The starting design is a 63-residue minibinder that lays two helices, joined by a loop, across a Tetratrico peptide repeat group 5 domain-containing protein from Pandoraea. All structures and binding changes here are computed, and none has been checked by experiment.

Target sequence: MRQDDIHPGAFARPGSRQAPSNSHFPAIDGPIDPHALAHAHALHAANDLEGAAQAFAAICRALPADATAYKAFGYVLCQLGDYRNAIAPLMVAVTREYGNPEPLYFAALCMQQIGDVRTAREMAVDALEMVRCSDRRSSLDLDLSLTRLLDAL

Starting design: MSEAQRKKLAALERILRVHEEHSGEAIKEFVVKNPGYTEEKEQEAKEQFEEVAEILREMIKAV

This is the structural model for those sequences.
């Protein structure tokens, strides 16, 4: 990767300007390329956080409307401690799949880490409302994570 | 407006404010700290930043 691509802030990658020749992935019938996503997740599982971040960034560039890839990219950036740069991809994920509490929870953690405790609390409350307005049994771990975060704030 | 609608509106407005306050700052940080970051890549980032902001504004109007 060139230096001008190493700090993308997810927005710099999604879009037709990045790779006019990359349309084949989004044009494939059905979901995003499982090989690319599985590879990025394998890097993450192997604790290669830098590699995972690069792989997820490439998927976001190829599939600019894919909320899942933006969520994963933002989460990996959080794990790298790059909280400020995680916010943009997380806001894309929240916007493109509104009602998913997970990217909003990650954004609240980022706000906590950069010192915006008031916003962190407010976003965590928003995420908790989303969790509790859905099937609560399928979201118990996230409910616990959010209540622990709110207690610590 | 219902209580649920009021909560959704507040959440959307908060998301938009966070996006405008923090996503734009990341773009400025990249320009300053990465001399290889081109004007074209900066412009792409700004356009996508505005697209997300516009989607959020439309969602707010729809509440």
């Amino acid at each position: 990767m060139r230096q001008d691509d190493i700090h993308p802030g997810a927005f710099a990658r999604p879009g037709s300007r990045q790779a006019p020749s990359n349309s084949h992935f989004p044009a494939i019938d059905g979901p995003i390329d499982p090989h690319a996503l599985a590879h990025a997740h394998a890097l993450h599982a192997a604790n290669d956080l830098e590699g995972a971040a690069q792989a997820f960034a490439a998927i976001c560039r190829a599939l600019p409307a894919d909320a899942t890839a933006y969520k994963a990219f933002g989460y990996v950036l959080c794990q790298l401690g790059d909280y400020r740069n995680a916010i943009a991809p997380l806001m894309v994920a929240v916007t493109r799949e509104y009602g998913n509490p997970e990217p909003l929870y990650f954004a609240a953690l980022c706000m906590q880490q950069i010192g915006d405790v008031r916003t962190a609390r407010e976003m965590a409350v928003d995420a908790l409302e989303m969790v509790r307005c859905s099937d609560r049994r399928s979201s118990l771990d996230l409910d616990l994570s959010l209540t622990r975060l709110l207690d610590a704030l | 407006m219902s209580e649920a609608q009021r909560k959704k509106l507040a959440a959307l407005e908060r998301i938009l404010r966070v996006h405008e306050e923090h996503s734009g700052e990341a773009i400025k940080e990249f320009v300053v700290k990465n001399p290889g970051y081109t004007e074209e890549k900066e412009q792409e980032a700004k356009e996508q930043f505005e697209e997300v902001a516009e989607i959020l504004r439309e969602m707010i109007k729809a509440v």

On the binder's first helix, K7 and R14 form salt bridges with acidic target residues, while I15, V18, H19 and H22 follow a nonpolar strip that includes target I87, M91, V94 and M111. The second helix rests against target T95 and R96. Each design is made from, and compared with, the best so far, called the reference. Mutations are always in the binder.

## Design 1

What happens with A to Y at position 11, V to T at 18 and E to R at 44?

Result: Predicted binding is far weaker, and the binder cannot be placed reliably. In the reference, A11 lies against target D126, V18 sits among target M91, M111 and M123, and E44 has no lasting partner. Tyrosine may be too bulky, or threonine too polar for the methionines.

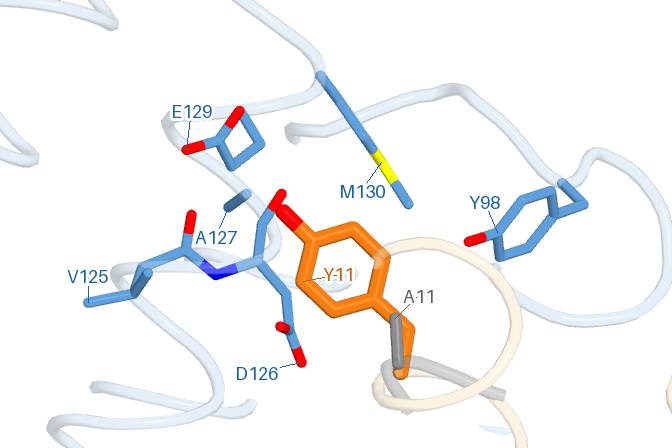
A to Y at position 11 on the reference pose, with the old side chain gray, the new one orange and target residues, including Y98 and D126, blue. Throughout, dashed lines are the polar contacts of just the one model drawn; the description keeps to bonds found in a majority of the models.

## Design 2

What does K to W at position 8 do?

Result: It is predicted to be very harmful. K8 rests against target Y98 in the reference, and the variant has no dependable pose. A rigid indole may not fit where a flexible lysine does.

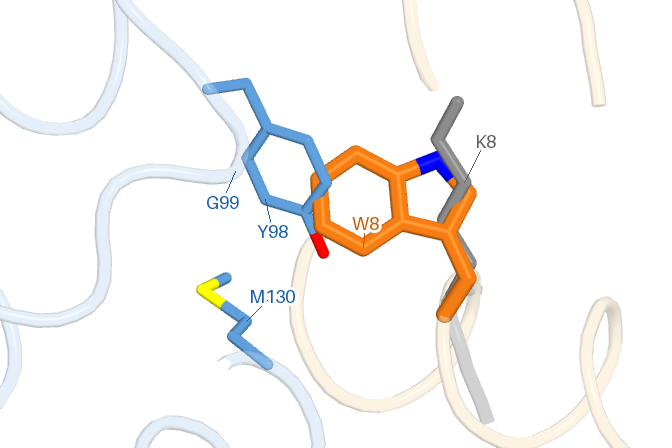
K to W at position 8 on the reference pose, near target Y98, G99 and M130.

## Design 3

How about K to R at position 7 with Y to F at 37?

Result: The pair is predicted to be harmless, without a gain, so the reference stays. Arginine keeps the positive charge and the salt bridge to target E129. In the loop, Y37 only grazes target H7, so little is lost when F37 finds no partner.

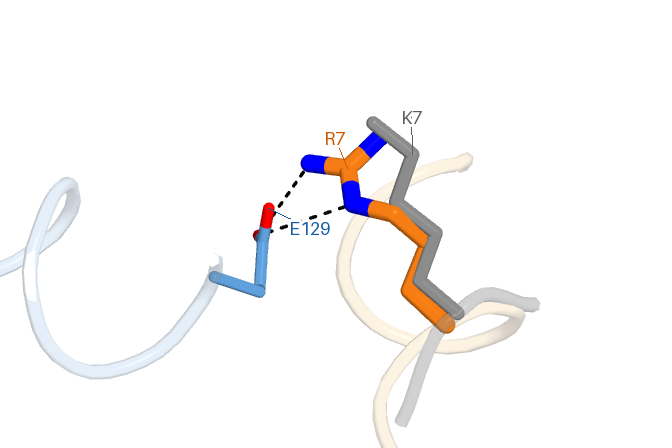
K to R at position 7, beside target E129.

## Design 4

What follows from K to G at position 8, A to H at 11 and S to F at 23?

Result: Predicted binding is much weaker, with no trustworthy pose. The original residues touch target Y98, D126 and A88, respectively. Glycine may loosen the first helix, and either new ring may crowd the interface.

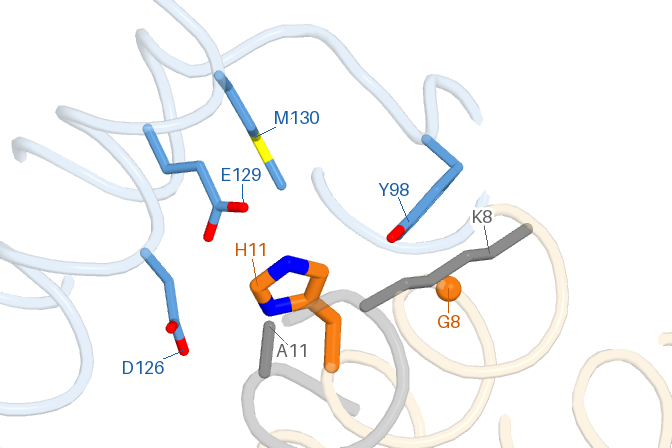
A to H at position 11 and K to G at 8, near target Y98, D126 and E129.

## Design 5

How do H to I at position 19, H to S at 22 and F to Y at 30 fare?

Result: Together they are predicted to be harmful. The binder shifts, with I19 still against target M91 and position 30 moving from target H7 to F73. The short S22 loses histidine's contacts with target I87 and M111 and only brushes A88, a plausible source of the loss.

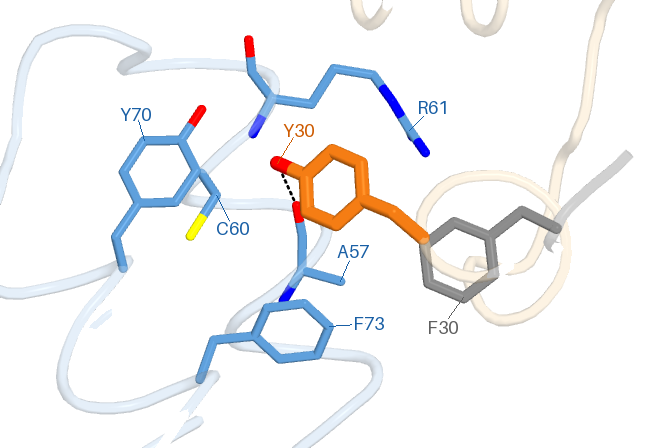
F to Y at position 30, with the old binder on the new pose, near target C60, Y70 and F73.

## Design 6

What about R to E at position 14 with L to F at 56?

Result: This design is predicted to bind far more weakly, and its placement is uncertain. R14 normally forms salt bridges with target E122 and D126, which would probably repel glutamate. Enlarging L56, which lies against target T95, may also contribute.

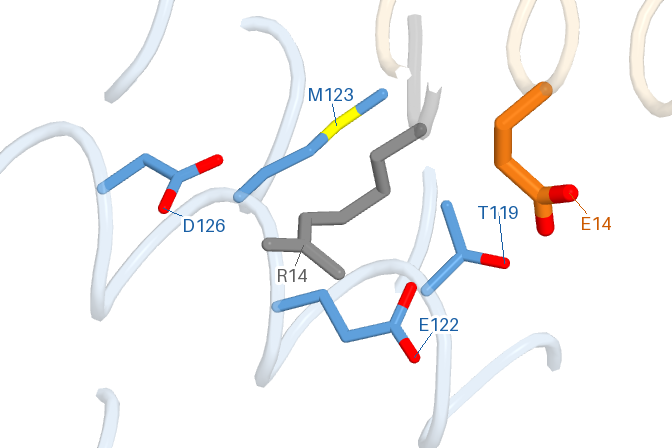
R to E at position 14, near target E122, M123 and D126.

## Design 7

What comes of R to Y at position 14 and Q to L at 48?

Result: The prediction is far weaker binding, with no settled pose. Tyrosine cannot replace the salt bridges to target E122 and D126. On the second helix, leucine cannot make the hydrogen bond that Q48 gives the backbone of target F11. Either loss could matter.

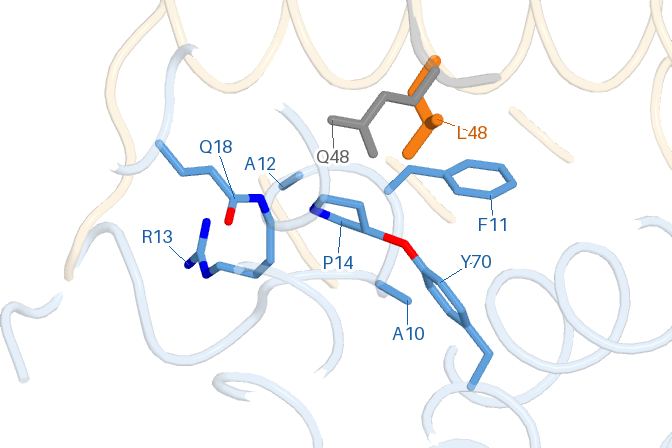
Q to L at position 48 on the reference pose, near target F11, P14 and Y70.

## Design 8

What is the effect of K to R at position 7, V to F at 18 and A to K at 45?

Result: The set is predicted to be very harmful, leaving no reliable pose. R7 is tolerated in design 3, so suspicion falls on the others. Phenylalanine may overfill valine's place among target M91, M111 and M123, and lysine adds bulk and charge where A45 skims target F11.

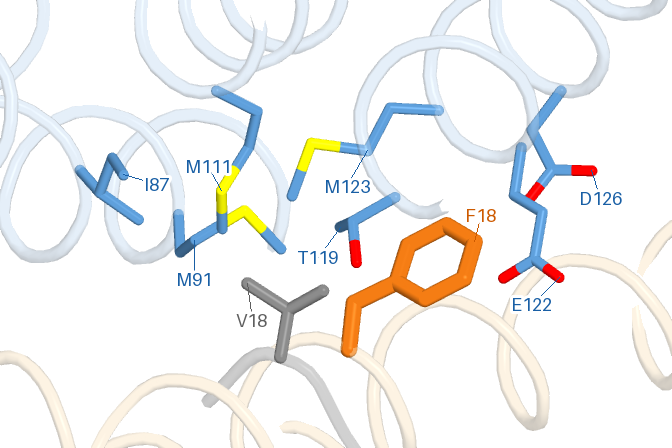
V to F at position 18, among target M91, M111 and M123.

## Design 9

What does E to R at position 25 change?

Result: Predicted binding is stronger, and this becomes the reference. E25 has no lasting target contact, while R25 lies near the like charge of target R84, which does not explain a gain. The binder also shifts and its Q48 hydrogen-bonds to target Y70, so the benefit may be indirect.

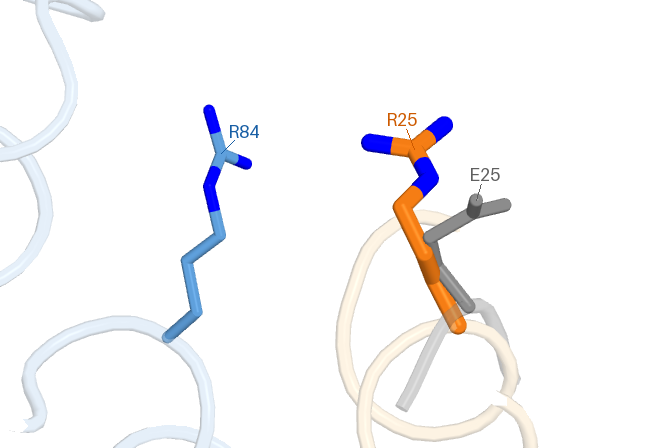
E to R at position 25, beside target R84.

## Design 10

What happens with F to M at position 30, N to F at 34 and E to R at 47?

Result: The combination is predicted to be helpful, and all three mutations carry forward. Position 30 trades target P8 for F73. In the loop, where N34 has no partner, F34 covers target A53, Q54, A57 and F73. This added packing may outweigh the lost salt bridge between E47 and target R13.

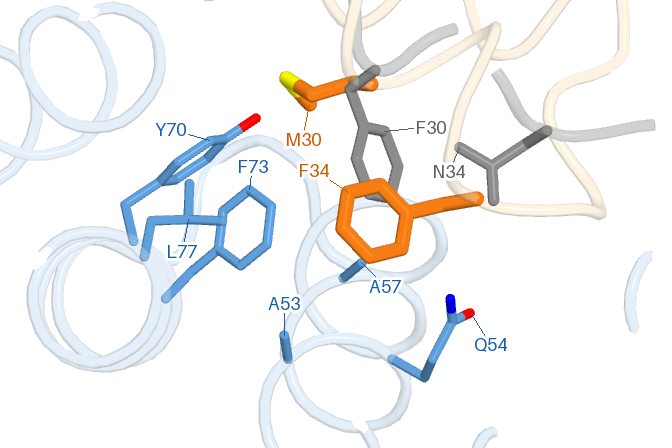
N to F at position 34 and F to M at 30, with the old binder on the new pose, near target A53, A57 and F73.

## Design 11

How do A to R at position 11, F to G at 34 and Q to E at 48 compare with the reference?

Result: Predicted binding is weaker. In a shifted pose, R11 keeps target D126 and reaches Y98 and M130, but G34 gives up the loop's packing. Position 48 exchanges target P64 and a hydrogen bond to R96 for contact with Y70. The new contacts apparently do not cover the losses.

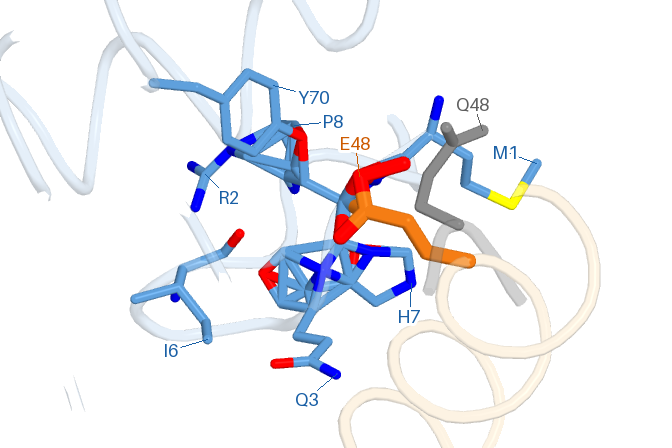
Q to E at position 48, with target H7, P8 and Y70.

## Design 12

What about M to F at position 30, F to N at 34 and Q to E at 48?

Result: These mutations are predicted to be harmful. Positions 30 and 34, back to their starting residues, leave target F73 and only graze F11 and A10. The binder moves, and E48 bonds to target Y70 in place of R96. Lost packing and the new charge are both possible causes.

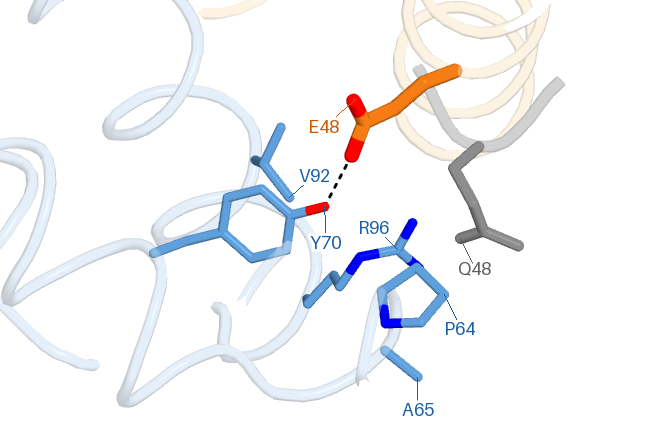
Q to E at position 48, near target P64, Y70 and R96.

## Design 13

What follows from F to W at position 34 with Q to I at 48?

Result: Binding is predicted to weaken. Though larger than phenylalanine, W34 makes only light contact with target A53, Q54 and A57 and loses F73, suggesting a poorer fit. I48 stays against target P64 but cannot hydrogen-bond to R96.

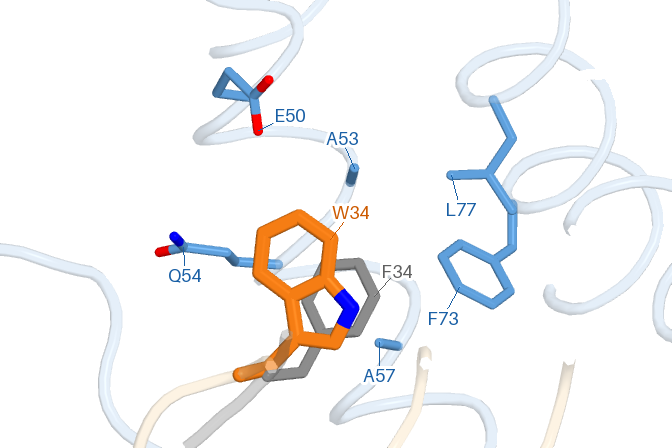
F to W at position 34, near target A53, Q54, A57 and F73.

## Design 14

How do H to F at position 22 and F to G at 34 fare?

Result: The pair is predicted to be helpful and becomes the reference. F22 keeps histidine's contacts with target I87 and M111 and adds A88 and I114, a nonpolar patch suited to a phenyl ring. The binder shifts, and Q48 hydrogen-bonds to target Y70 and the backbone of L63. G34 loses the loop contacts, so F22 is the likelier source of the gain, though neither mutation is tested alone.

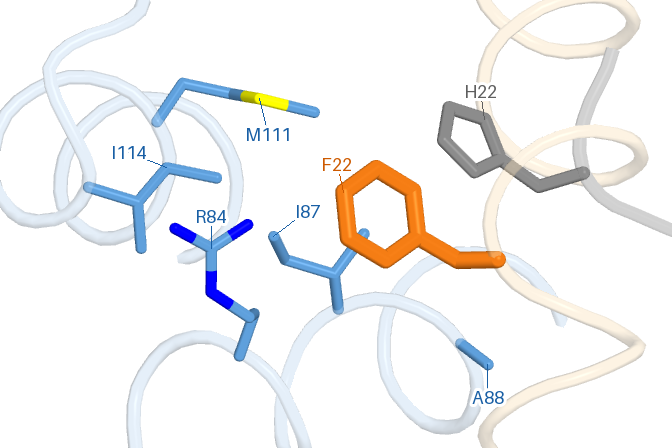
H to F at position 22, among target I87, A88, M111 and I114.

## Design 15

What comes of R to E at position 14 with I to V at 15?

Result: Predicted binding is far weaker, and no convincing pose emerges. As in design 6, glutamate would face the acidic target E122 and D126 in place of arginine's salt bridges. Shortening I15 may also loosen its contact with target V94.

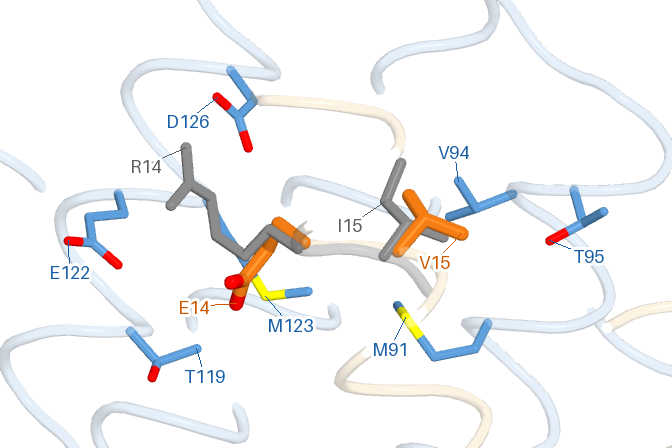
I to V at position 15 and R to E at 14 on the reference pose, near target V94, E122 and D126.

## Design 16

What is the effect of F to Y at position 22, G to A at 34 and Q to E at 48?

Result: The set is predicted to be very harmful. The pose changes, and Y22 gains a hydrogen bond to target D116 but loses A88, while position 34 still has no partner. E48 keeps target Y70 but loses the backbone bonds to L63 and P64, plausibly because a carboxylate cannot donate hydrogen bonds. Binder R25 and M30 also lose contacts, so the damage may be shared.

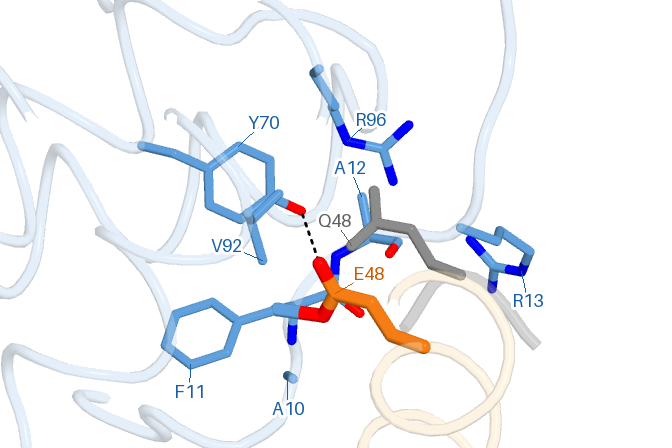
Q to E at position 48, near target Y70, V92 and R96.

## Design 17

What does K to N at position 7 do?

Result: Predicted binding is about the same, and the reference stays. Asparagine replaces the salt bridge to target E129 with a hydrogen bond, which seems to serve as well.

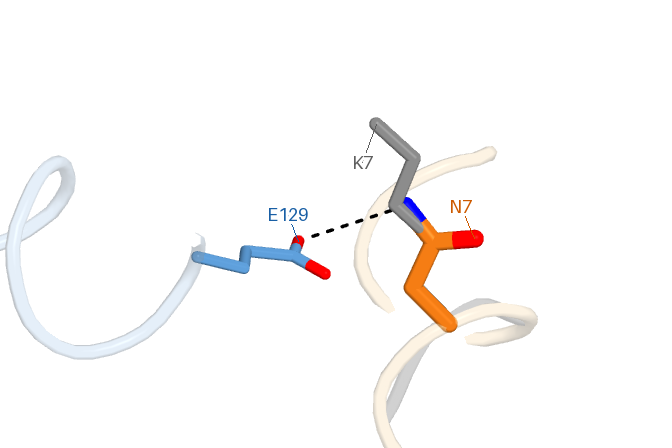
K to N at position 7, beside target E129.

## The best design and what the target favors

Design 14 is the best overall, with predicted binding far stronger than the start. It carries H to F at position 22, E to R at 25, F to M at 30, N to G at 34 and E to R at 47.

Final design: MSEAQRKKLAALERILRVHEEFSGRAIKEMVVKGPGYTEEKEQEAKRQFEEVAEILREMIKAV

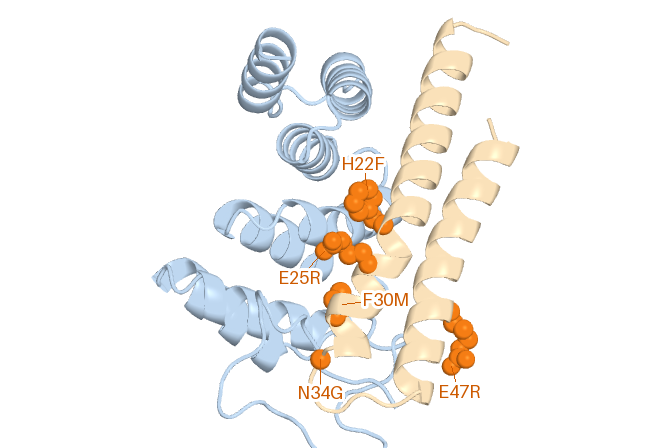
The final complex, with the target pale blue, the binder pale orange and side chains that differ from the start as orange spheres.

The predictions favor a nonpolar center with closely fitted side chains. On the first helix, that means valine at 18 among the target's methionines and phenylalanine at 22 against target I87, A88, M111 and I114. On the second, F49, V52, I55, L56 and M59 cover target V92, T95 and Y98, though these binder positions are largely untested.

Around that center, they favor arginine at 14 facing target E122 and D126, and glutamine at 48, whose amide can both donate and accept hydrogen bonds. Every design replacing either is predicted to be weaker, although always alongside other mutations. Arginine at 25 helps on its own, for unclear reasons. Position 7 accepts lysine, arginine or asparagine opposite target E129, and loop packing at 34 appears dispensable with F22 present.

The clearest thing to avoid is tryptophan at 8. The combined mutations also argue against an acid at 14 or 48, bulky residues at 11, a polar or larger side chain at 18, and serine or tyrosine at 22.